Designing a minibinder against a DSBA-like thioredoxin domain protein

The surface this binder covers is a patch of helices and connecting loops on a DSBA-like thioredoxin domain-containing protein from Thermoleophilia. Phenylalanine, alanine and isoleucine give it a nonpolar character, with serines, arginines and a lysine around them. The binder is a 66-residue minibinder. All the structures and binding effects here come from computation, and none is an experimental measurement.

Target sequence: MGDGAGLEVDEPERLEAAERPIFYFDFSSPECWLAAERVNHELAVVPVWTPVRVAGAAGRPSPEELTEFNRRADEQGLPAIRLPNPWPEDSDVALRAATFAAASGRVVAFSLAALRQAFAAGRDLSQVDNVLIAAAACELHPRAVLKGVESRSIEQRLNTTSEEAERRGVARVPEVWP

Starting binder: MTKEEFLEIMKEELEKESPELWEMFKQVNLDSPESVYLILSVLVDDEEFIEKLFNIYLKWKEDENR

Predicted structure:
């Protein structure tokens, strides 16, 4: 509850027509998978899912980090994390596909499928074939996804949303803004 | 025009170029002009055709607001 315990709670705390929060994420961290699996359930309003490139994108988790992420996965009822091997050089193909999916109204379904490919199945999302598996799972046309991944317009959109996230102070993902 | 008329026009126009373009377009978020333009720019290479299709969309949205 957005406030102190002394407030009357049967009141209009849900009457504001607030803008939807934004769930910023990428495909480089098991933490993004864990957040993606819970965020629509945990928030009062389904957020706008916005894939972004951040300067501090996560690298391969340390053994200590992986132990903690597996503890959280188990607590959420998710399978144990399987890390991709080799660790992907970047997630840019997946980010561009998710940006296309957002314009097509499929960003939630696509991003969950892609994160499950990456961190439940341990698949390398720098490989476009693995991104296409996620696209098929959410009924995106594979040739459209390939066109989107290679599109300058999609790259520009990803750049714009990433710059906006940076201006908002989003230094790492996952993050719900504000 | 109605939403159904708009969709039929878009189907006819996109299928003239390639049978699969309509299948790719029909999932777009029609409530977002930015998304419609972005998807058209991904699927269609010809700027004049992009603008033609986007103007059809804008006409439908204008009529919807009356």
């Amino acid at each position: 509850m957005g406030d102190g315990a002394g407030l009357e709670v049967d009141e209009p705390e849900r009457l504001e027509a607030a803008e939807r929060p934004i769930f910023y994420f990428d495909f480089s961290s098991p933490e993004c998978w864990l957040a993606a699996e819970r965020v629509n359930h945990e928030l009062a309003v389904v957020p706008v899912w916005t894939p972004v490139r951040v300067a501090g994108a996560a690298g391969r988790p340390s053994p200590e980090e992986l132990t903690e992420f597996n503890r959280r996965a188990d607590e959420q009822g998710l399978p144990a994390i399987r890390l991709p091997n080799p660790w992907p050089e970047d997630s840019d193909v997946a980010l561009r596909a998710a940006t296309f999916a957002a314009a097509s109204g499929r960003v939630v379904a696509f991003s969950l499928a892609a994160l499950r490919q990456a961190f439940a199945a341990g698949r390398d999302l720098s490989q476009v074939d693995n991104v296409l598996i996620a696209a098929a799972a959410c009924e995106l046309h594979p040739r459209a996804v390939l066109k989107g991944v290679e599109s300058r317009s999609i790259e520009q959109r990803l750049n714009t949303t990433s710059e906006e996230a940076e201006r908002r102070g989003v230094a790492r993902v996952p993050e719900v803004w504000p | 025009m109605t939403k159904e008329e708009f969709l039929e026009i878009m189907k006819e126009e996109l299928e003239k170029e390639s049978p699969e373009l309509w299948e790719m377009f029909k999932q777009v978020n029609l409530d977002s002009p930015e998304s419609v333009y972005l998807i058209l720019s991904v699927l269609v290479d010809d700027e004049e055709f992009i603008e033609k299709l986007f103007n059809i969309y804008l006409k439908w949205k204008e009529d919807e607001n009356r």

In the starting model, the binder's third helix lays Ser35, Leu38, Ile39 and Val42 against a patch that includes target Phe100, Ala103 and Ile154. From the second helix, binder Glu20 and Met24 meet the region around target Arg143, and the loop between the two helices adds hydrogen bonds to the target's backbone. Each round edits the current lead, which to begin with is the starting design. Edited residues always belong to the binder.

Round 1. For this binder, Glu23→Tyr with Ser41→Ala is predicted to hinder binding severely. In the second helix, Tyr23 rests against target His141, which the glutamate only grazes. In the third, Ala41 has no hydroxyl, so the hydrogen bond to target Ser153 disappears and little contact remains. Losing that polar link may outweigh the new ring contact, although the tyrosine could carry a cost of its own. The starting design stays.

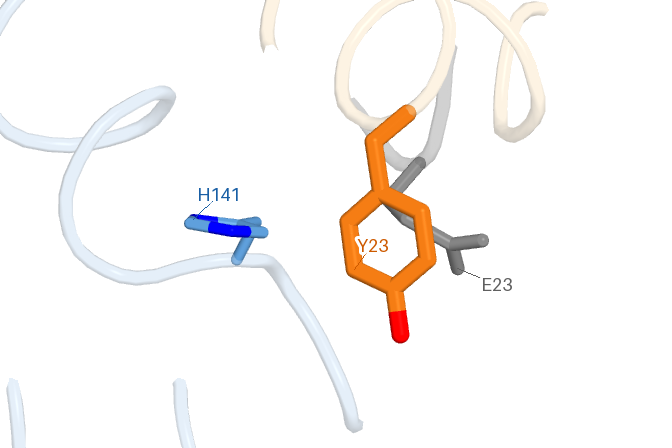
Glu23→Tyr beside target His141, with the old side chain in gray, the new one in orange and the target in blue. These views use one predicted model apiece and draw its polar contacts as dashes; only those that persist from model to model count as bonds in the text.

Round 2. The variant with Asn29→Asp and Ile39→Val is a better predicted binder than the current lead. Loop residue 29 keeps its backbone-to-backbone hydrogen bond with target Ala103, while Val39, one carbon smaller, still meets Ala103 but no longer reaches target Phe100. These contacts don't explain the gain. An added negative charge might suit a surface with several basic residues, but neither edit is tested alone. Both are carried forward.

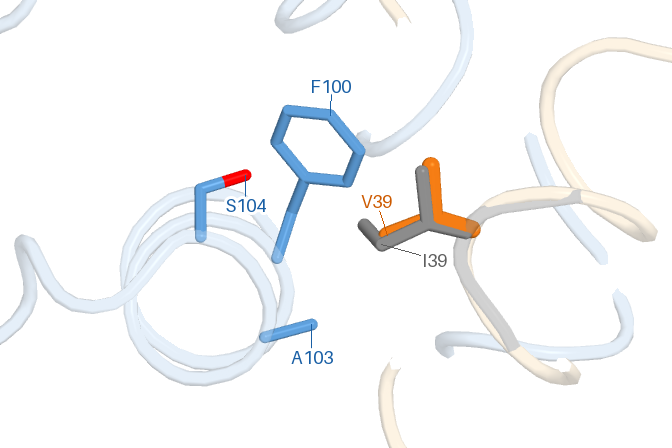
Ile39→Val with target Phe100, Ala103 and Ser104.

Round 3. Once Ser41→Gln is made, the modelled interaction with the target is strengthened. The serine's hydrogen bond to target Ser153 gives way to a longer side chain lying against that same residue. Glutamine probably covers more of this edge of the patch while keeping a polar tip that is comfortable in water. This single edit joins the current lead.

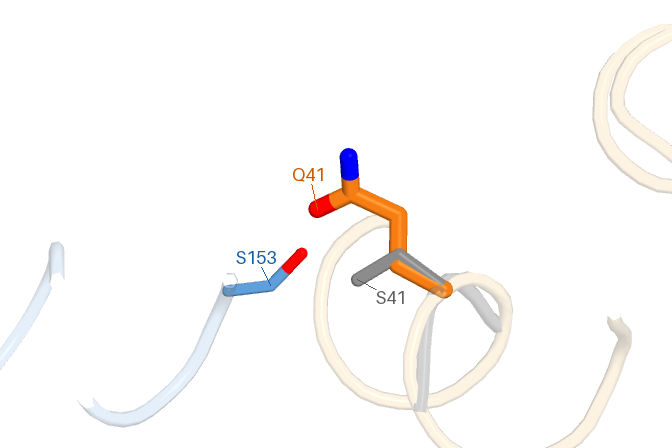
Ser41→Gln next to target Ser153.

Round 4. Glu20→His together with Gln27→Thr comes out roughly binding-neutral in the prediction. His20 gives up the salt bridge to target Arg143 and only brushes it and His141. In the loop, Gln27 contacts target Leu140 and hydrogen-bonds to the backbone of Glu139 and His141, whereas Thr27 bonds to the backbone of target Ser104 and leans on Arg106. Elsewhere, binder Leu43 gains contact with target Ala144 and binder Met24 loses target Lys147. Gains and losses may simply cancel, and neither edit is kept.

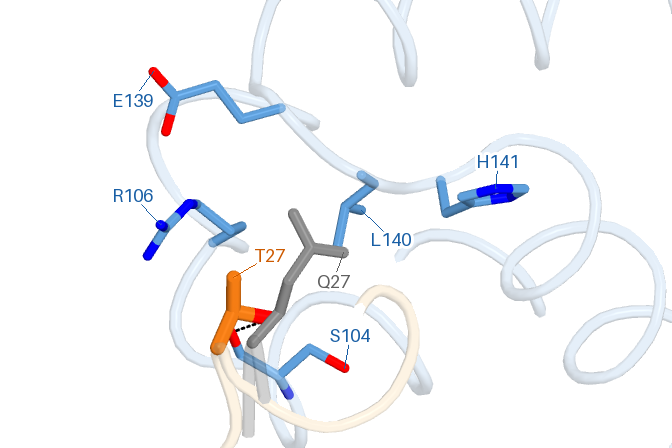
Gln27→Thr among target Ser104, Arg106, Glu139, Leu140 and His141.

Round 5. The Asp29→Met, Val42→Gln variant is computed to be a far worse binder than the current lead. It has no reliable placement on the target, so only the old contacts can guide us. Asp29 makes the backbone bond to target Ala103, and Val42 nestles among target Phe100, Lys147, Gly148 and Ile154. A longer, polar side chain in that largely greasy hollow is the likelier problem, since its amide would shed water with few partners to replace it. The methionine may contribute too. Both edits are dropped.

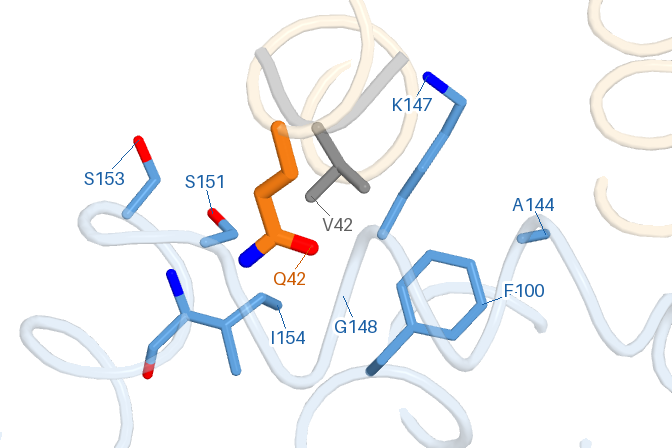
Val42→Gln, laid onto the earlier design's pose, with target Phe100, Lys147, Gly148, Ile154 and their neighbours.

Round 6. With Glu20→Asp and Glu34→Gln in place, the predicted interaction is preserved at about the level of the current lead. The shorter aspartate still forms the salt bridge with target Arg143. In the third helix, Glu34 has only a glancing contact with target Arg157, and Gln34 has no persistent one. Binder Val39 also slips away from target Ala103. Either acid seems able to serve at position 20, but the lead is unchanged.

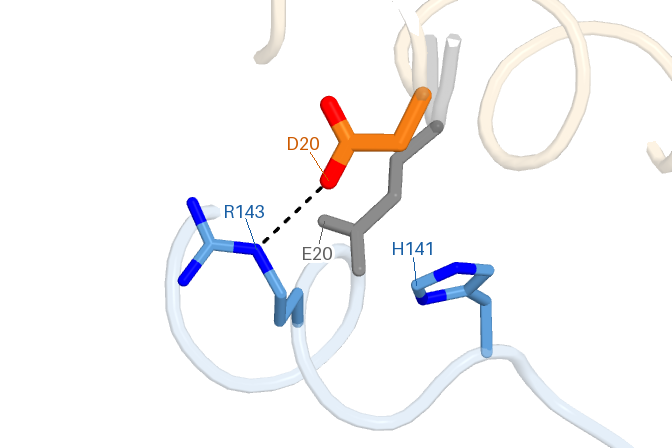
Glu20→Asp near target His141 and Arg143.

Round 7. Glu34→Ser plus Leu43→Met is expected to hinder binding badly. Both original residues lie at the fringe, with Glu34 skimming target Arg157 and Leu43 skimming target Ala144 and Lys147. The variant cannot be positioned with confidence, and such light contacts don't account for so large a drop. Serine favors a helix less than glutamate does, and methionine is more flexible than leucine, so the cause could lie in the binder's own structure. Neither edit is retained.

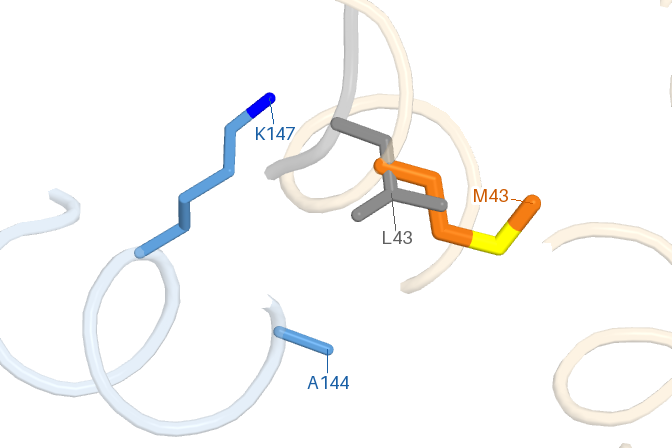
Leu43→Met with target Ala144 and Lys147.

Round 8. The variant carrying Lys26→Pro and Ser35→Asn is modelled as a better binder than the current lead. Lys26 has no lasting target contact, but Pro26 sits against target Ser104 and may also stiffen the loop. Asn35 keeps the serine's contact with target Ala103 and adds a hydrogen bond to target Arg157, whose side chain is a good donor for an amide oxygen. Binder Leu43 settles onto target Ala144, while binder Gln27 lets go of target Glu139, Leu140 and His141. The new contacts apparently more than repay that loss, and both edits go forward.

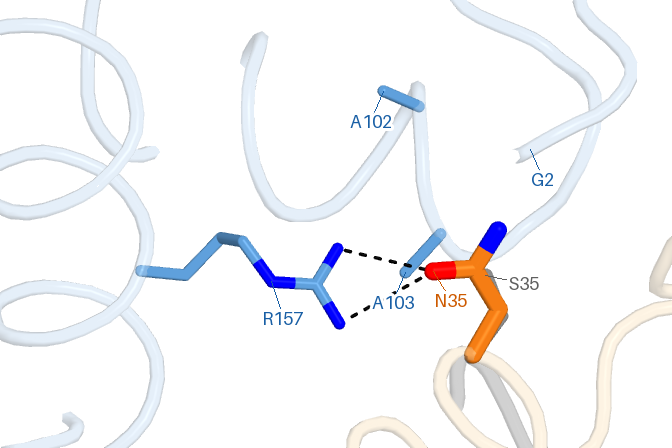
Ser35→Asn, with the old binder laid onto the new pose, near target Ala102, Ala103 and Arg157.

Round 9. Once Pro26→Leu and Leu38→Phe are made, the computed interaction is heavily undermined. Leu26 loses the proline's contact with target Ser104. Phe38 meets the same target residues as the leucine (Ala103, Ser153, Ile154 and Arg157), but its neighbours suffer. Binder Asn35 loses its bond to Arg157, Gln41 comes off Ser153, and Val42 trades target Gly148 for Ser151. The bulky ring may be wedging the third helix out of its seat. The lead stands.

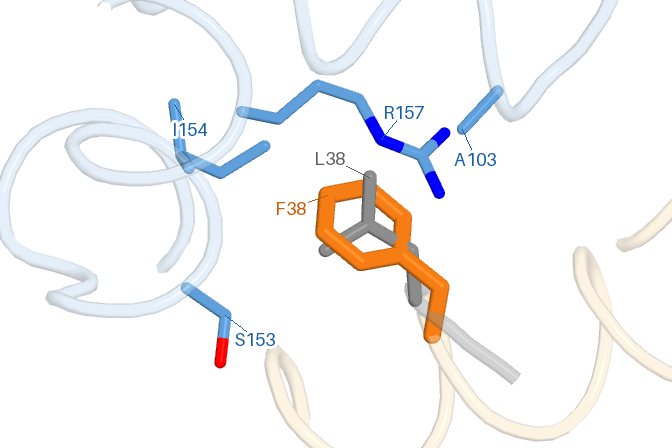
Leu38→Phe against target Ala103, Ser153, Ile154 and Arg157.

Round 10. For this binder, Glu20→Phe with Glu34→Ala hinders predicted binding. Glu20 both lies against target Arg143 and pairs with its charge, while Phe20 hardly reaches it. Ala34 stays as marginal to target Arg157 as the glutamate. The lost salt bridge is a candidate cause, yet round 4 loses it without a net penalty. Leaving a greasy ring poorly buried, or removing two acids near arginines, may also matter. These edits are discarded.

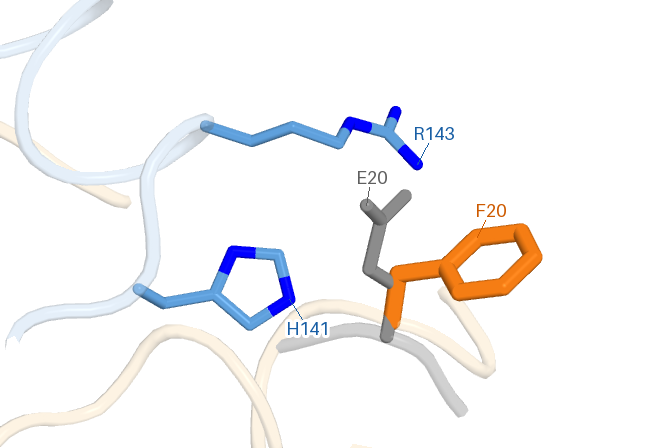
Glu20→Phe near target His141 and Arg143.

Round 11. The Pro26→Leu variant is a worse predicted binder than the current lead. Again the contact with target Ser104 vanishes, and leucine finds no other partner. With the edit isolated, we can say that proline is preferred here, plausibly because its ring holds the loop in shape against the target. The drop is smaller than in round 9, which suggests that Phe38 does additional harm there. Pro26 stays.

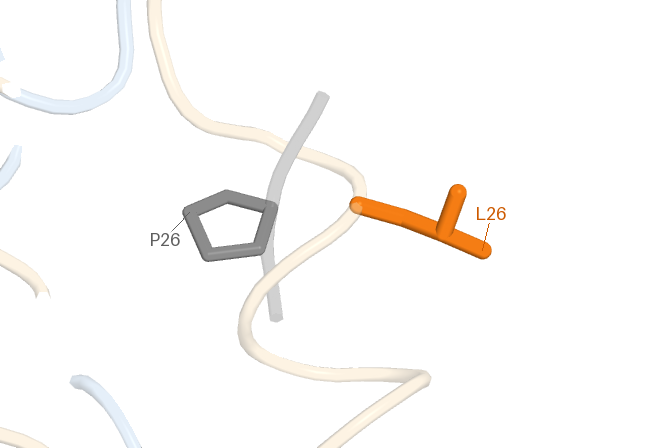
Pro26→Leu, with the old binder laid onto the new pose and no target residue close enough to be drawn.

Round 12. Making Glu20→Gln and Leu38→Glu undermines the modelled interaction. Gln20 reduces the salt bridge with target Arg143 to a hydrogen bond. Glu38 still contacts target Ala103, Ser153 and Ile154, and adds hydrogen bonds to Ser153 and the Ile154 backbone, but it leaves Arg157. Those bonds may not cover the cost of pulling a charge out of water into a spot that suits leucine. The two effects can't be separated, and neither edit is kept.

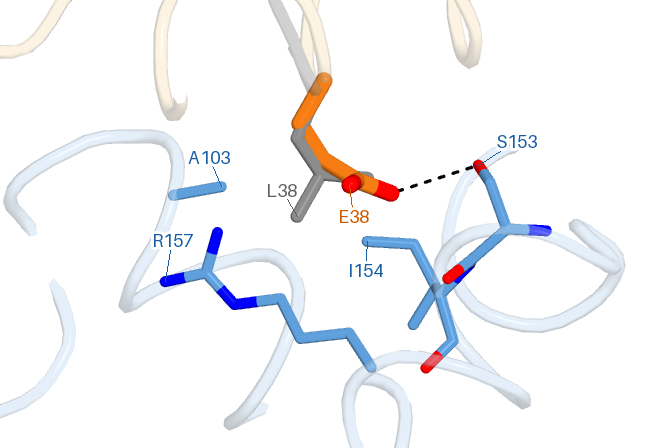
Leu38→Glu with target Ala103, Ser153, Ile154 and Arg157.

Round 13. Glu34→Trp is predicted to hinder binding. Where the glutamate only skirts target Arg157, tryptophan lies against it and makes a backbone hydrogen bond with it, so the contacts alone would suggest the opposite result. Perhaps a large aromatic group is poorly accommodated at this rim, or the acid's attraction to the arginine is missed, though Gln34 is tolerated in round 6. The lead keeps Glu34.

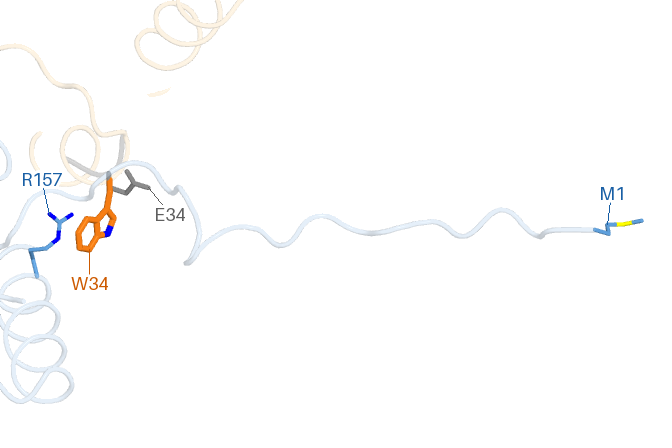
Glu34→Trp with target Met1 and Arg157.

Round 14. The Gln27→Glu variant is expected to be about as good a binder as the current lead. Since round 8, Gln27 has been only lightly in touch with target Ser104 and Arg106, and glutamate turns this into a salt bridge with Arg106. Ion pairs near solvent often yield little, because both partners are already well served by water, and that may be the case here. The edit is not adopted.

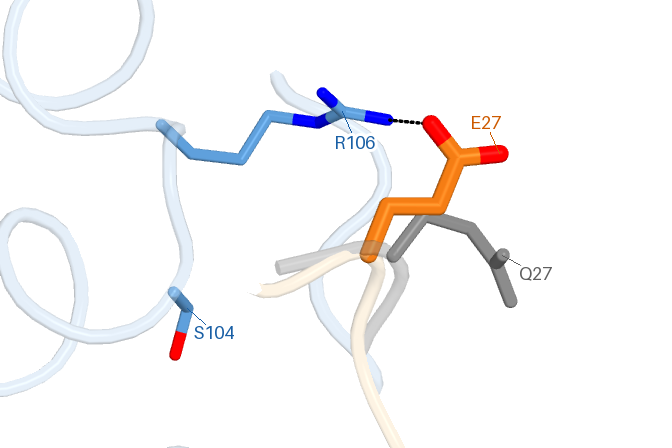
Gln27→Glu beside target Ser104 and Arg106.

Round 15. Once Leu43→Phe is made, the predicted interaction is weakened. Leucine touches just target Ala144, while the ring also reaches target Phe100 and Lys147. However, the binder shifts on the target, and binder Val42 loses its contact with target Gly148. The extra bulk seems to gain its contacts at the expense of the neighbouring fit, so Leu43 remains.

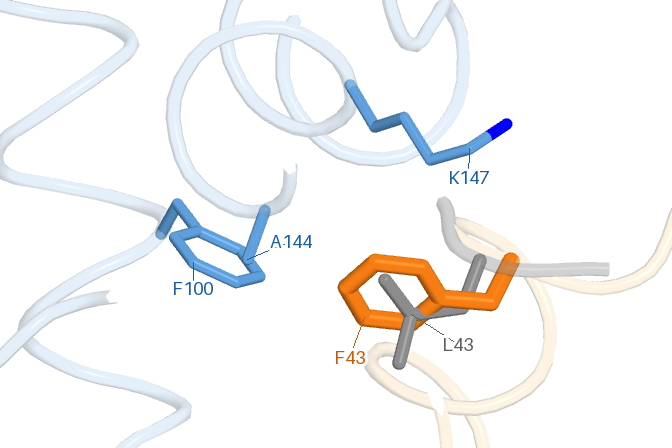
Leu43→Phe with target Phe100, Ala144 and Lys147.

Round 16. For this binder, Leu38→Phe combined with Leu43→Ala is computed to hinder binding greatly. No dependable bound arrangement emerges. In the lead, Leu38 spans target Ala103, Ser153, Ile154 and Arg157, and Leu43 covers target Ala144. Crowding the first site while hollowing out the second could unseat the helix. Phe38 has now appeared in two large losses, though always with a partner edit. The pair is rejected.

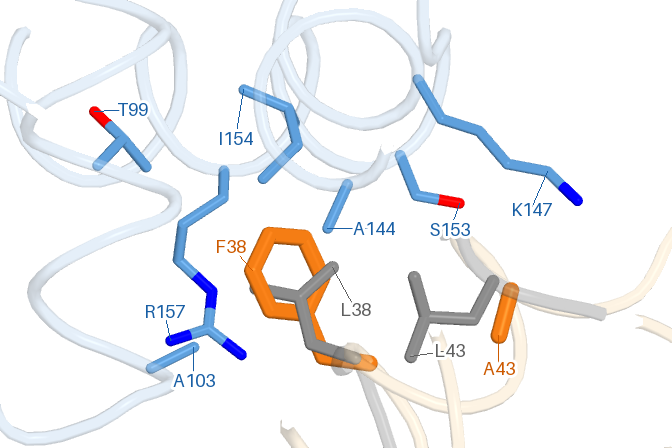
Leu38→Phe and Leu43→Ala with target Ala103, Ala144, Lys147, Ser153, Ile154 and Arg157.

Round 17. The variant with Val28→Met and Val39→Asp is a far worse predicted binder than the current lead. Its position on the target is too uncertain to read contacts from. In the lead, loop residue Val28 just brushes target Ala103 and Ser104, and Val39 rests on Ala103. An alanine's methyl group offers nothing to a carboxylate, so Asp39 is the natural suspect, but the longer Met28 could also disturb the loop. Neither is carried forward.

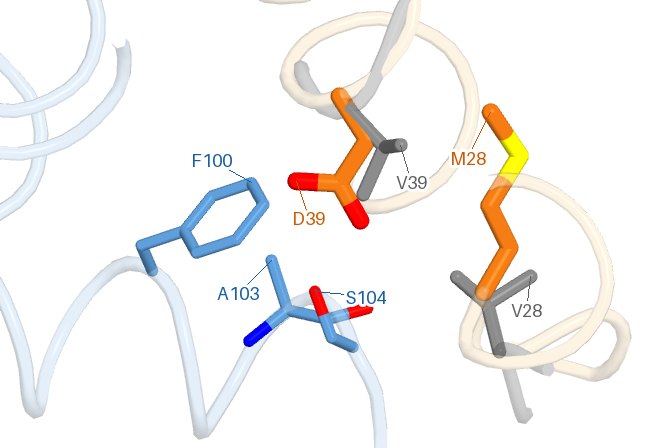
Val39→Asp and Val28→Met, laid onto the earlier design's pose, with target Phe100, Ala103 and Ser104.

The best design overall is the one from round 8, carrying Lys26→Pro, Asn29→Asp, Ser35→Asn, Ile39→Val and Ser41→Gln. It is predicted to bind far better than the starting design, and its interface is modelled with confidence.

Final binder: MTKEEFLEIMKEELEKESPELWEMFPQVDLDSPENVYLVLQVLVDDEEFIEKLFNIYLKWKEDENR

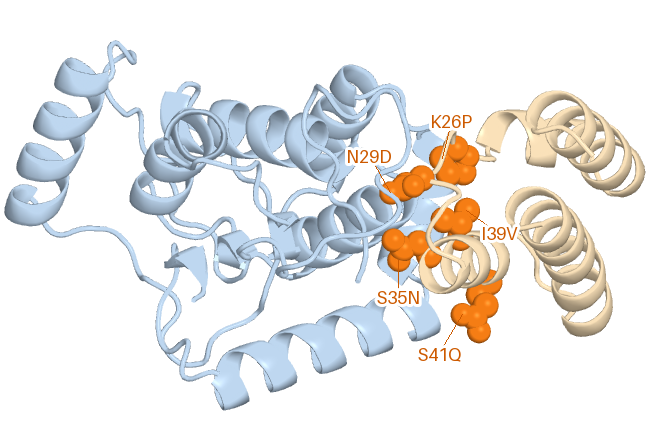
The final complex, with the target in pale blue, the binder in pale orange and the side chains that differ from the start as orange spheres.

So what does this target want? The predictions favor a third helix with modestly sized aliphatic side chains: Leu38 against target Ile154 and its neighbours, Val39 on target Ala103, Val42 by target Phe100 and Gly148, and Leu43 on target Ala144. Beside them they favor neutral amides, with Asn35 bonding to target Arg157 and Gln41, in the final model, both touching and hydrogen-bonding to target Ser153. In the loop they favor Pro26 against target Ser104, while position 27 looks permissive among the polar residues tried. In the second helix, Met24 lies across target His141, Arg143, Ala144 and Lys147, though it is never varied, and an acid at position 20 is a sound partner for Arg143 without being clearly essential.

The predictions argue against aromatic bulk at positions 34 and 43, and against leucine at 26. Less firmly, since the evidence comes from paired edits, they also disfavor phenylalanine at 38 and polar or charged side chains at 38, 39 and 42. Extra contacts alone are a poor guide on this surface, where the models prefer side chains that fit without displacing their neighbours.